A glutamate on one of the target's helices sits at the middle of this site, where the starting nanobody's CDR2 loop hydrogen-bonds to it. The target is a DUF448 domain-containing protein from Actinomycetota, possibly just one domain of it. All structures here are computed, so read every effect on binding as a prediction rather than a measurement.

Target: MTPLRTCVVCRASKPSGELVRVGYDAGRSWYLGTGNGRGAWWCQTGECRRDVPTGRLVRALRRPISLADGEAIASLLQGEQLDSSGVVRD

Starting nanobody: QVQLVESGGGLVQAGGSLTLSCVASGRTSSLYRMGWFRQAPGKEREFVAAIGLHSGITNYADSVKGRFTISRDDAKNTVYLQMNSLKPEETAVYYCAASSSPFARRSAEEYDYWGQGTQVTVSS

Predicted structure:
């Protein structure tokens, strides 16, 4: 049975397959997908992926969320990939 | 409540280089992204480049990749556009833009604040 997770933006509870997970660790920095530790979840599609609710993220991840963190999360939610220079590759 | 002031425009020969600057002032602490757009006579305003003010993550229009570089000086609330190997078709008014959204990218509607523009003319 797929566990339910709560979207950090709209607060709907959905099966985890209908959401995307953002996590953090020292080796990967911010990332999408499965990983150890705490994560935050967004609806997989729609307007929720255009919001970074800092206060809820601080609670969900139990860590401070800087403005730079917000930008990195926004980049991930838009599906951007970076080269070694921090330039979005498309 | 945010003012943007561009500088560095002018006349340059094709193949030449030019650096534009944009200084942000006012309530700049809420800004996430700054960038450059350009508008040639009779054309729509088009995206050139943008940078995240806290992350340094950059985006470029395909037409300028490898020739233009956007950079920032956080201490001065200033963003620069280094333009190399300029082409005559890049003649346009260049506008600095800023957004309080970390999602602002290529669409002009995503930017809340605009400079007055600076003319860049590339002669053949």
């Amino acid at each position: 049975m797929t566990p339910l997770r709560t979207c950090v933006v709209c607060r709907a509870s959905k099966p985890s397959g209908e959401l995307v997970r953002v996590g953090y660790d020292a080796g990967r920095s911010w990332y999408l997908g499965t990983g150890n530790g705490r994560g935050a979840w967004w609806c997989q599609t729609g307007e929720c992926r255009r919001d970074v609710p800092t206060g809820r993220l601080v609670r969900a991840l139990r860590r401070p969320i800087s403005l730079a963190d917000g930008e990195a999360i926004a980049s991930l939610l838009q599906g951007e990939q970076l080269d070694s220079s921090g330039v979005v590759r498309d | 409540q945010v003012q943007l002031v561009e500088s560095g425009g002018g006349l340059v020969q094709a193949g030449g280089s030019l650096t534009l600057s944009c200084v942000a002032s006012g309530r700049t602490s809420s800004l996430y992204r700054m960038g450059w757009f350009r508008q040639a006579p009779g054309k729509e305003r088009e995206f050139v480049a943008a940078i995240g003010l806290h992350s340094g993550i950059t985006n470029y229009a395909d037409s300028v990749k490898g020739r233009f570089t956007i950079s920032r000086d956080d201490a001065k609330n200033t963003v620069y556009l280094q333009m190399n190997s300029l082409k005559p078709e890049e003649t346009a008014v260049y506008y600095c833009a800023a957004s309080s959204s970390p999602f602002a990218r290529r669409s002009a509607e995503e930017y809340d604040y605009w400079g007055q523009g600076t003319q860049v003319t590339v002669s053949s």

Numbering is sequential along each chain, not by an antibody scheme. Swaps are always in the binder, and the residues they contact are the target's. Each mutant is built on the running best and compared with it.

S29N/E110G changes a CDR1 serine that grazes target Leu67 and a CDR3 glutamate salt-bridged to target Arg50. Binding drops in the model. Neither new residue holds a steady contact, and the lost charge pair is a plausible cause.

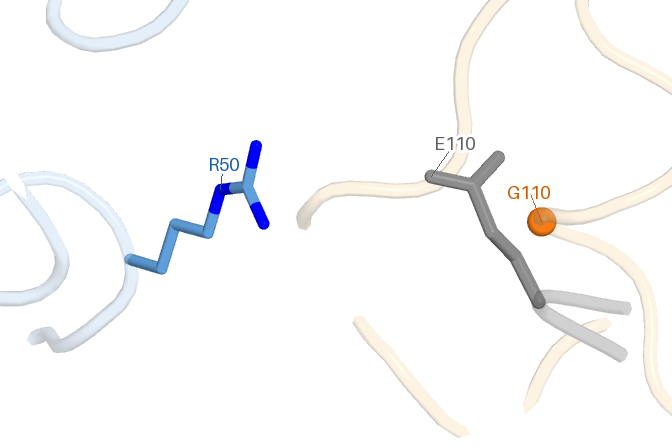
E110G beside target Arg50, with the old side chain gray, the new one orange and target residues blue. These views use one predicted model apiece and draw its polar contacts as dashes; the text follows the consensus of the predictions, so the two can differ.

L53F replaces a CDR2 leucine whose backbone hydrogen-bonds to target Glu71. Predicted affinity is about the same. Phenylalanine keeps that bond, which needs no particular side chain, and the starting design stays the running best.

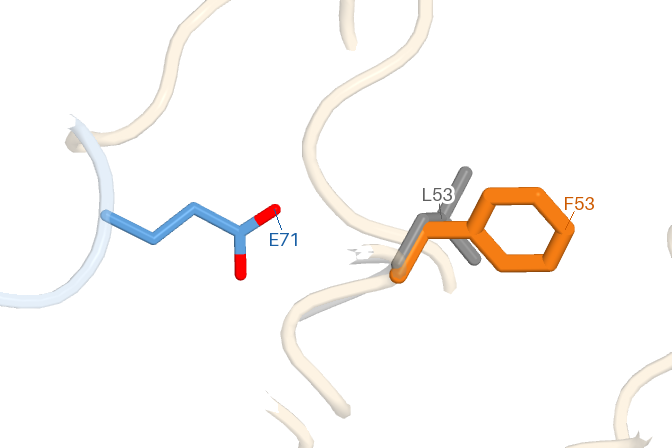
L53F with target Glu71.

H54Y/R105F alters a CDR2 histidine lying against target Leu67, Ala68 and Glu71, and a CDR3 arginine that touches Gln78 and pairs with Glu80. This is predicted to be a worse binder. Tyr54 keeps most of the histidine's contacts, but Phe105 cannot form the salt bridge, and binder Thr58 loses its backbone bonds to the target. Either loss may contribute.

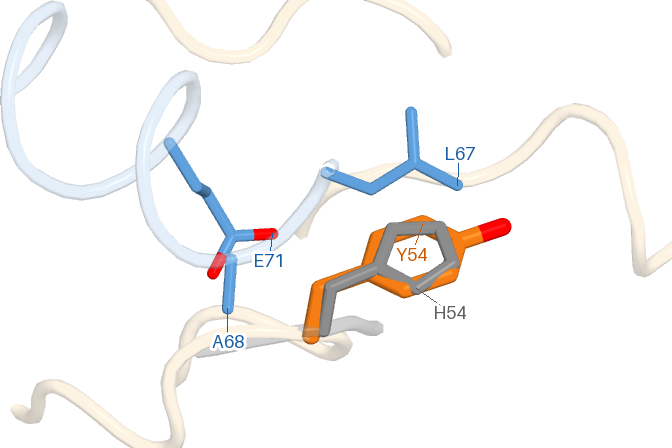
H54Y with target Leu67, Ala68 and Glu71.

S55R/I57Y enlarges two CDR2 residues: a serine hydrogen-bonded to target Glu71 and an isoleucine resting on Leu82. The pair boosts predicted binding and becomes the running best. Arg55 lies along Ala68, Glu71 and Ala72, while Tyr57 spreads from the helix to Leu82, Val87 and Val88. The wider coverage probably outweighs some contacts lost at binder positions 58 to 60.

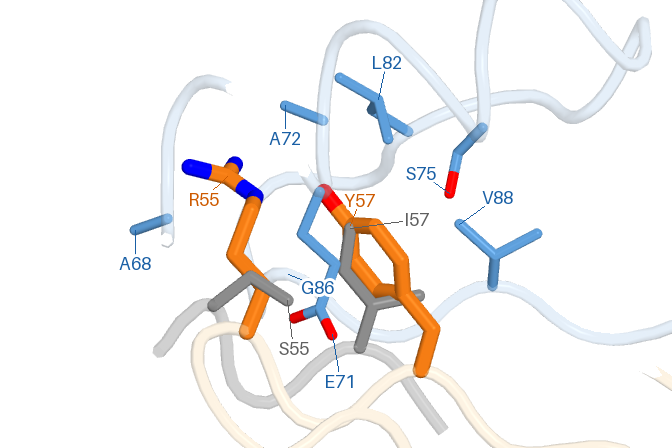
I57Y and S55R among target Ala68, Glu71, Ala72, Ser75, Leu82 and Val88.

Y32L/R55K changes that arginine along with a CDR1 tyrosine touching target Leu67 and Glu71. Modelled binding falls sharply. The complex has no reliable arrangement, so the contacts cannot show which swap is responsible.

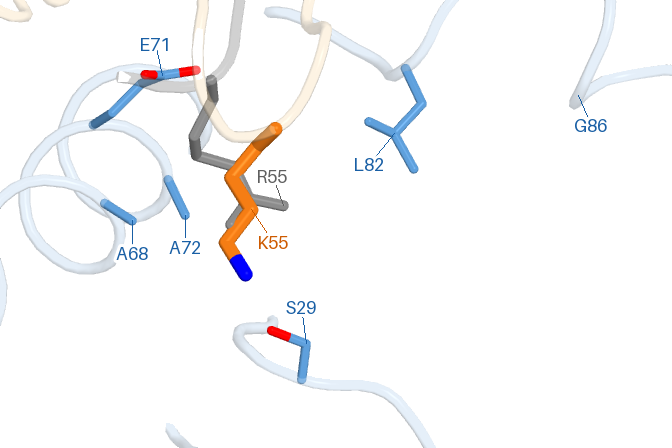
R55K with target Ala68, Glu71 and Ala72.

R55S alone returns serine to the position covering target Ala68, Glu71 and Ala72. It greatly decreases predicted affinity. Serine regains its side-chain bond to Glu71 but no longer reaches Ala68, suggesting that arginine's reach and charge are worth more near this glutamate.

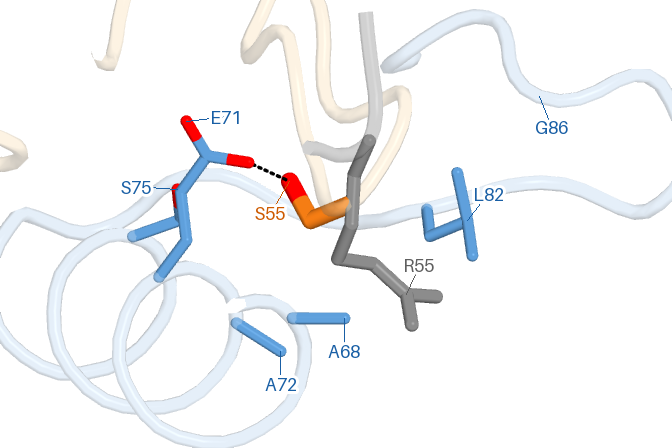
R55S with target Ala68, Glu71 and Ala72.

T58K replaces a CDR2 threonine that now only brushes target Val88 and Asp90. The result is a better binder by prediction, and it is carried forward. Lys58 hydrogen-bonds to the backbone of Ser85, leans on Val87 and pairs backbone to backbone with Gly86 and Val88. This strand-like pairing likely secures the target's C-terminal loop.

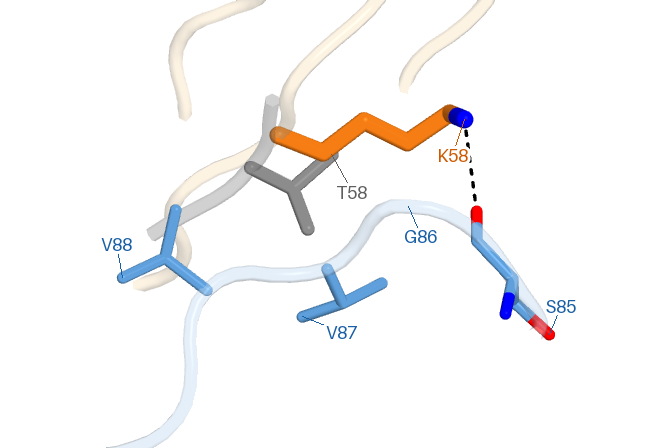
T58K with target Ser85, Gly86, Val87 and Val88.

P102G removes a CDR3 proline that sits against target Ala74. Computed binding is much reduced, and the model finds no convincing placement. Glycine offers no side chain and loosens the backbone, either of which could unsettle CDR3.

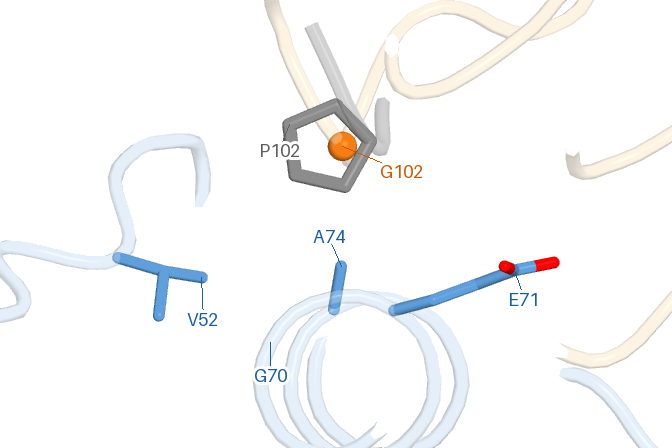
P102G with target Val52, Gly70, Glu71 and Ala74.

P102G/F103R combines the same swap with a change to the next residue, a phenylalanine nestled among target residues 49 to 52, Ala74, Leu77 and Gln78. Binding plunges in the model. The docking is again uncertain, and since P102G does that alone, little is learned about Arg103.

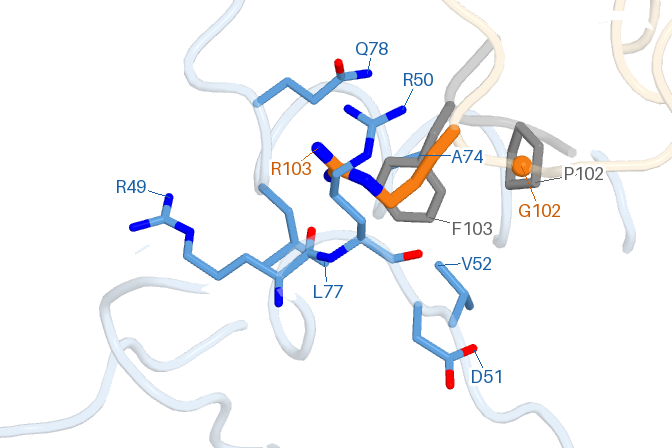
F103R and P102G laid onto the earlier design's pose, near target Arg50, Val52, Ala74, Leu77 and Gln78.

Y57G strips out the tyrosine, which at this point touches target Ser75 and Leu82. Predicted affinity decreases. Glycine only skims Val88 and Asp90, and binder Lys58 loses its hold on Ser85, Gly86 and Val87. A substantial side chain here seems to help seat the target's loop.

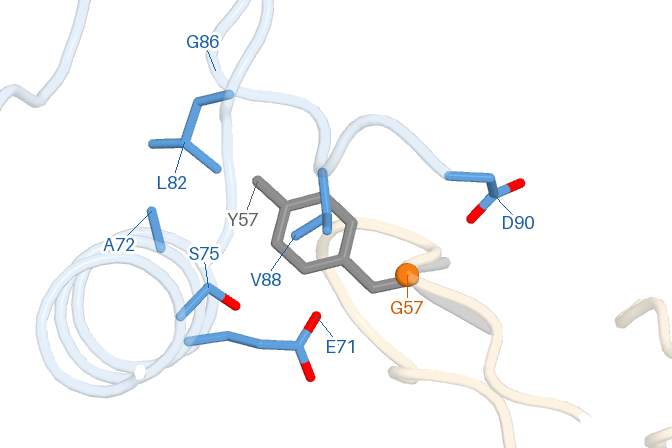
Y57G with target Ser75, Leu82, Gly86, Val88 and Asp90.

L31I/Y57I/P102W changes a CDR1 leucine with no steady contact, the tyrosine on target Ser75 and Leu82, and the proline on Ala74. The model makes this a better binder, and it becomes the running best. Ile31 stays off the target, and Ile57 touches Glu71 and Leu82 while its backbone bonds to Glu71. Trp102 covers Val52, Thr54, Leu67, Gly70, Glu71 and Ala74. Burying this largely nonpolar patch is the likeliest gain, though the swaps come together.

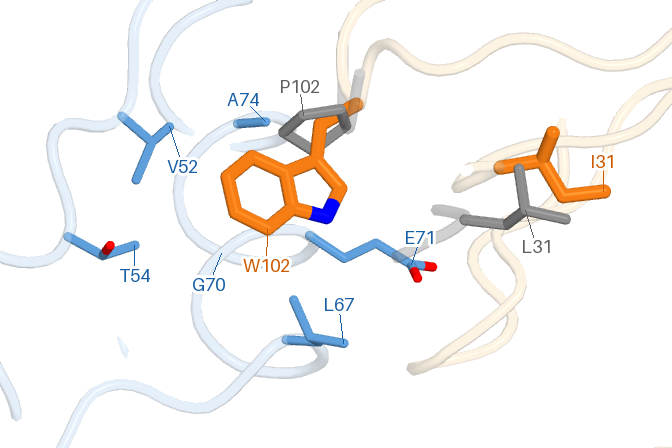
P102W and L31I, with target Val52, Thr54, Leu67, Gly70, Glu71 and Ala74.

H54Y/W102F/R105F changes the histidine on target Leu67 and Ala68, the new tryptophan, and the arginine paired with Glu80. Predicted binding is greatly reduced. Tyr54 matches the histidine's contacts, but Phe102 falls short of Val52 and Thr54, and Phe105 forms no salt bridge. The two CDR3 swaps are the likelier causes.

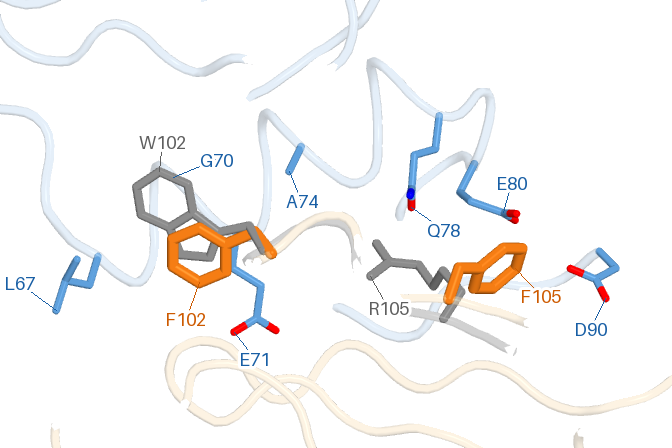
W102F and R105F with target Leu67, Glu71, Ala74, Gln78 and Glu80.

H54F/R105M replaces the same histidine and arginine, which contact target Leu67 and Ala68, and Gln78 and Glu80, respectively. Binding drops steeply in the model. Phe54 preserves the old contacts, whereas Met105 keeps Gln78 but loses Glu80, pointing to the missing positive charge.

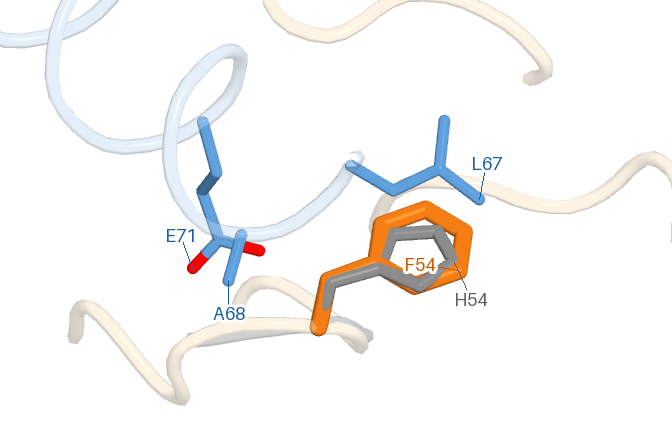
H54F with target Leu67, Ala68 and Glu71.

R55S/W102P restores the starting residues in place of the arginine along the Glu71 helix and the tryptophan reaching target Val52 and Thr54. Predicted affinity decreases. Ser55 touches only Glu71, Pro102 only Glu71 and Ala74, and the backbone bonds from binder Gly56 and Ile57 to Glu71 disappear. The smaller side chains probably leave too much of the helix uncovered.

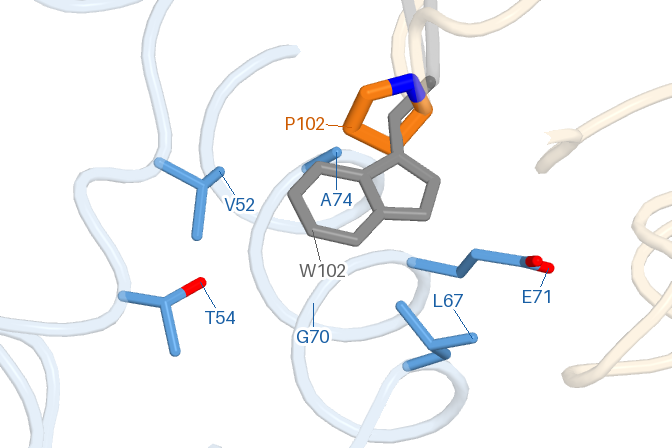
W102P with target Val52, Thr54, Leu67, Glu71 and Ala74.

G56V/R105G/R106S alters a CDR2 glycine whose backbone bonds to target Glu71, and two CDR3 arginines paired with Glu80 and Asp90. This is predicted to be a far worse binder. No dependable complex emerges; valine may strain the CDR2 turn, but the removed charges could matter as much.

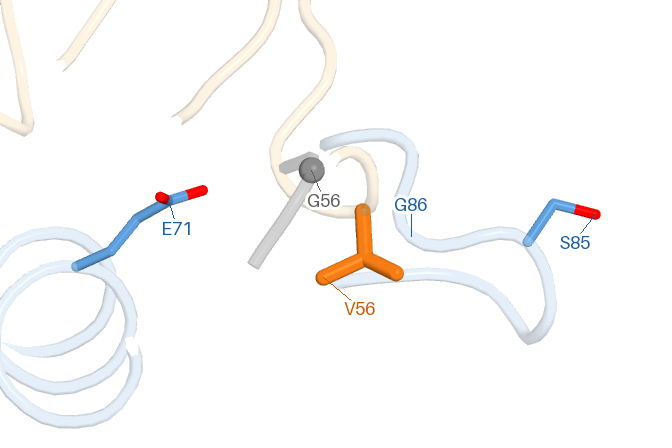
G56V laid onto the earlier design's pose, with target Glu71, Ser85 and Gly86.

G52N adds a side chain to a CDR2 glycine that lies just within reach of target Glu71. It severely reduces predicted binding. The model cannot place the binder with confidence, perhaps because asparagine crowds the loop that wraps the glutamate.

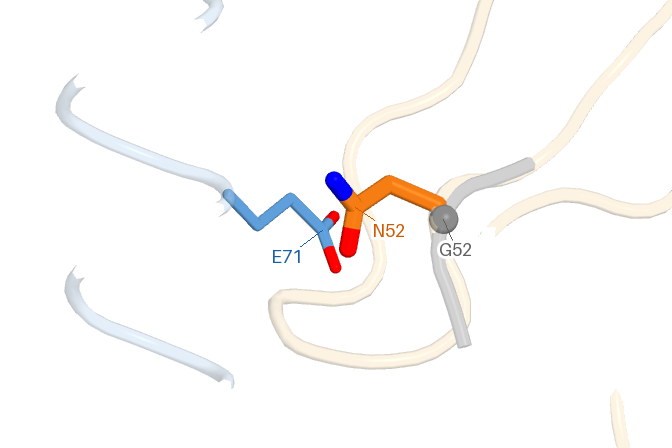
G52N laid onto the earlier design's pose, with target Glu71.

R55S/W102P/R105F repeats the two reversions along the target helix and also replaces the arginine paired with Glu80. Modelled binding falls a long way. Ser55 and Pro102 again cover less, and Phe105 touches Glu80 without a charge to offer. The drop exceeds that of R55S/W102P, which supports a role for the salt bridge.

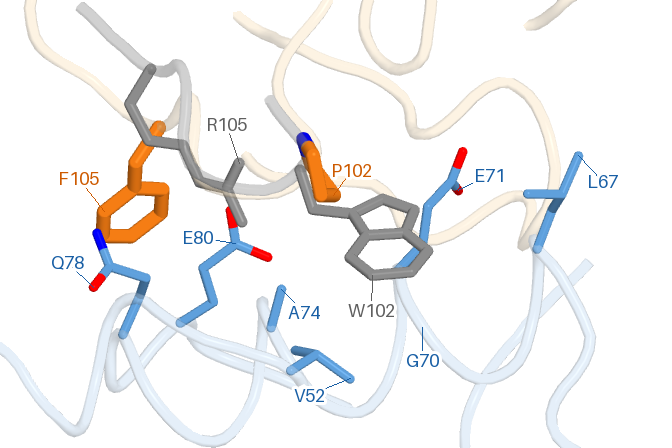
W102P and R105F with target Val52, Leu67, Glu71, Ala74, Gln78 and Glu80.

F103Y/R106N changes the phenylalanine tucked between target Val52 and Leu77, and the arginine paired with Asp90. Predicted affinity decreases greatly. Tyr103 retains only Arg50 and Gln78, and Asn106 has no steady contact. The pocket may not accommodate the extra hydroxyl, although that swap is not tested alone.

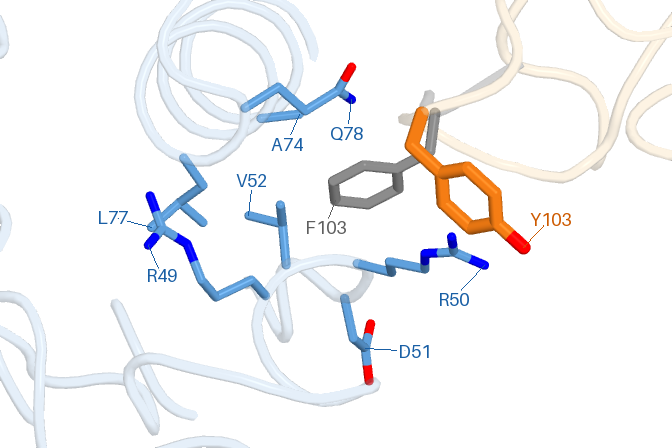
F103Y with target Arg50, Val52, Ala74, Leu77 and Gln78.

H54Y/F103T/R106E changes the histidine on target Leu67 and Ala68, the same pocket phenylalanine, and the arginine on Asp90. The prediction is roughly neutral, and the running best stands. Tyr54 keeps its contacts, Thr103 touches Arg50 and Gln78 and hydrogen-bonds to Arg50, and Glu106 makes no steady contact. The new bond may compensate, but the contacts do not fully explain why so much can be given up.

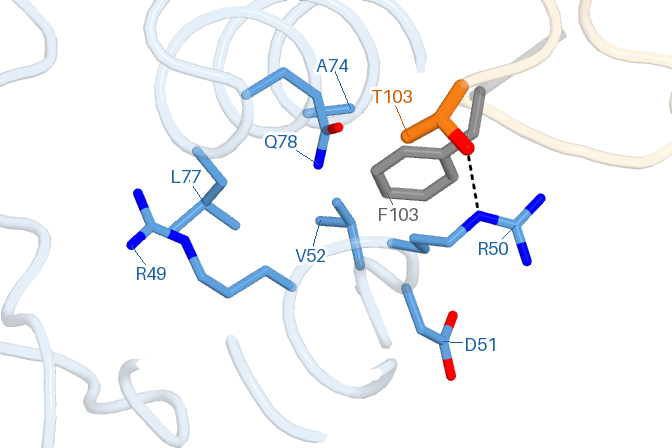
F103T with target Arg50, Val52, Ala74, Leu77 and Gln78.

The best design overall carries L31I/S55R/T58K/P102W, with position 57 back at isoleucine. It is predicted to bind far better than the start, through a confidently modelled interface.

Final nanobody: QVQLVESGGGLVQAGGSLTLSCVASGRTSSIYRMGWFRQAPGKEREFVAAIGLHRGIKNYADSVKGRFTISRDDAKNTVYLQMNSLKPEETAVYYCAASSSWFARRSAEEYDYWGQGTQVTVSS

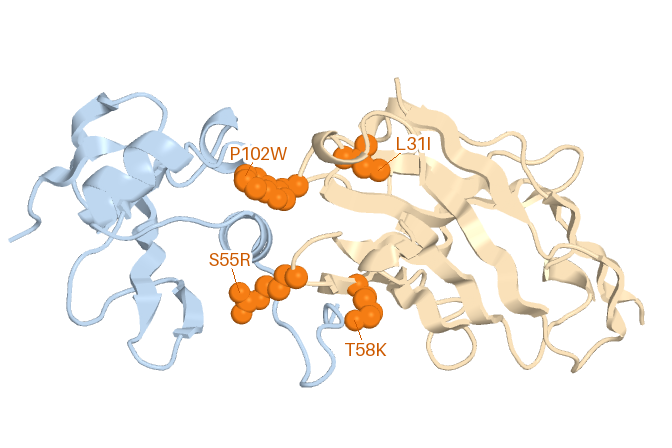
The whole final complex, with the target pale blue, the binder pale orange and side chains that differ from the start as orange spheres.

The predictions favor a binder that surrounds target Glu71 with CDR2 backbone hydrogen bonds, keeping glycine at binder position 52 and probably 56. They favor arginine at 55 to lie along the helix, a sizeable side chain such as isoleucine or tyrosine at 57 against target Leu82, and lysine at 58 to engage the loop from Ser85 to Val88. In CDR3, they favor tryptophan at 102 over the patch from target Val52 to Ala74, arginine at 105 for Glu80 and, less certainly, glutamate at 110 for Arg50.

Phenylalanine fills the pocket at binder position 103, though one combination tolerates threonine there, along with tyrosine at 54 and loss of the salt bridge at 106. Position 53 accepts leucine or phenylalanine. The changes to avoid, by these predictions, are glycine at 57 or 102, serine at 55, asparagine at 52, an uncharged residue at 105 and possibly tyrosine at 103.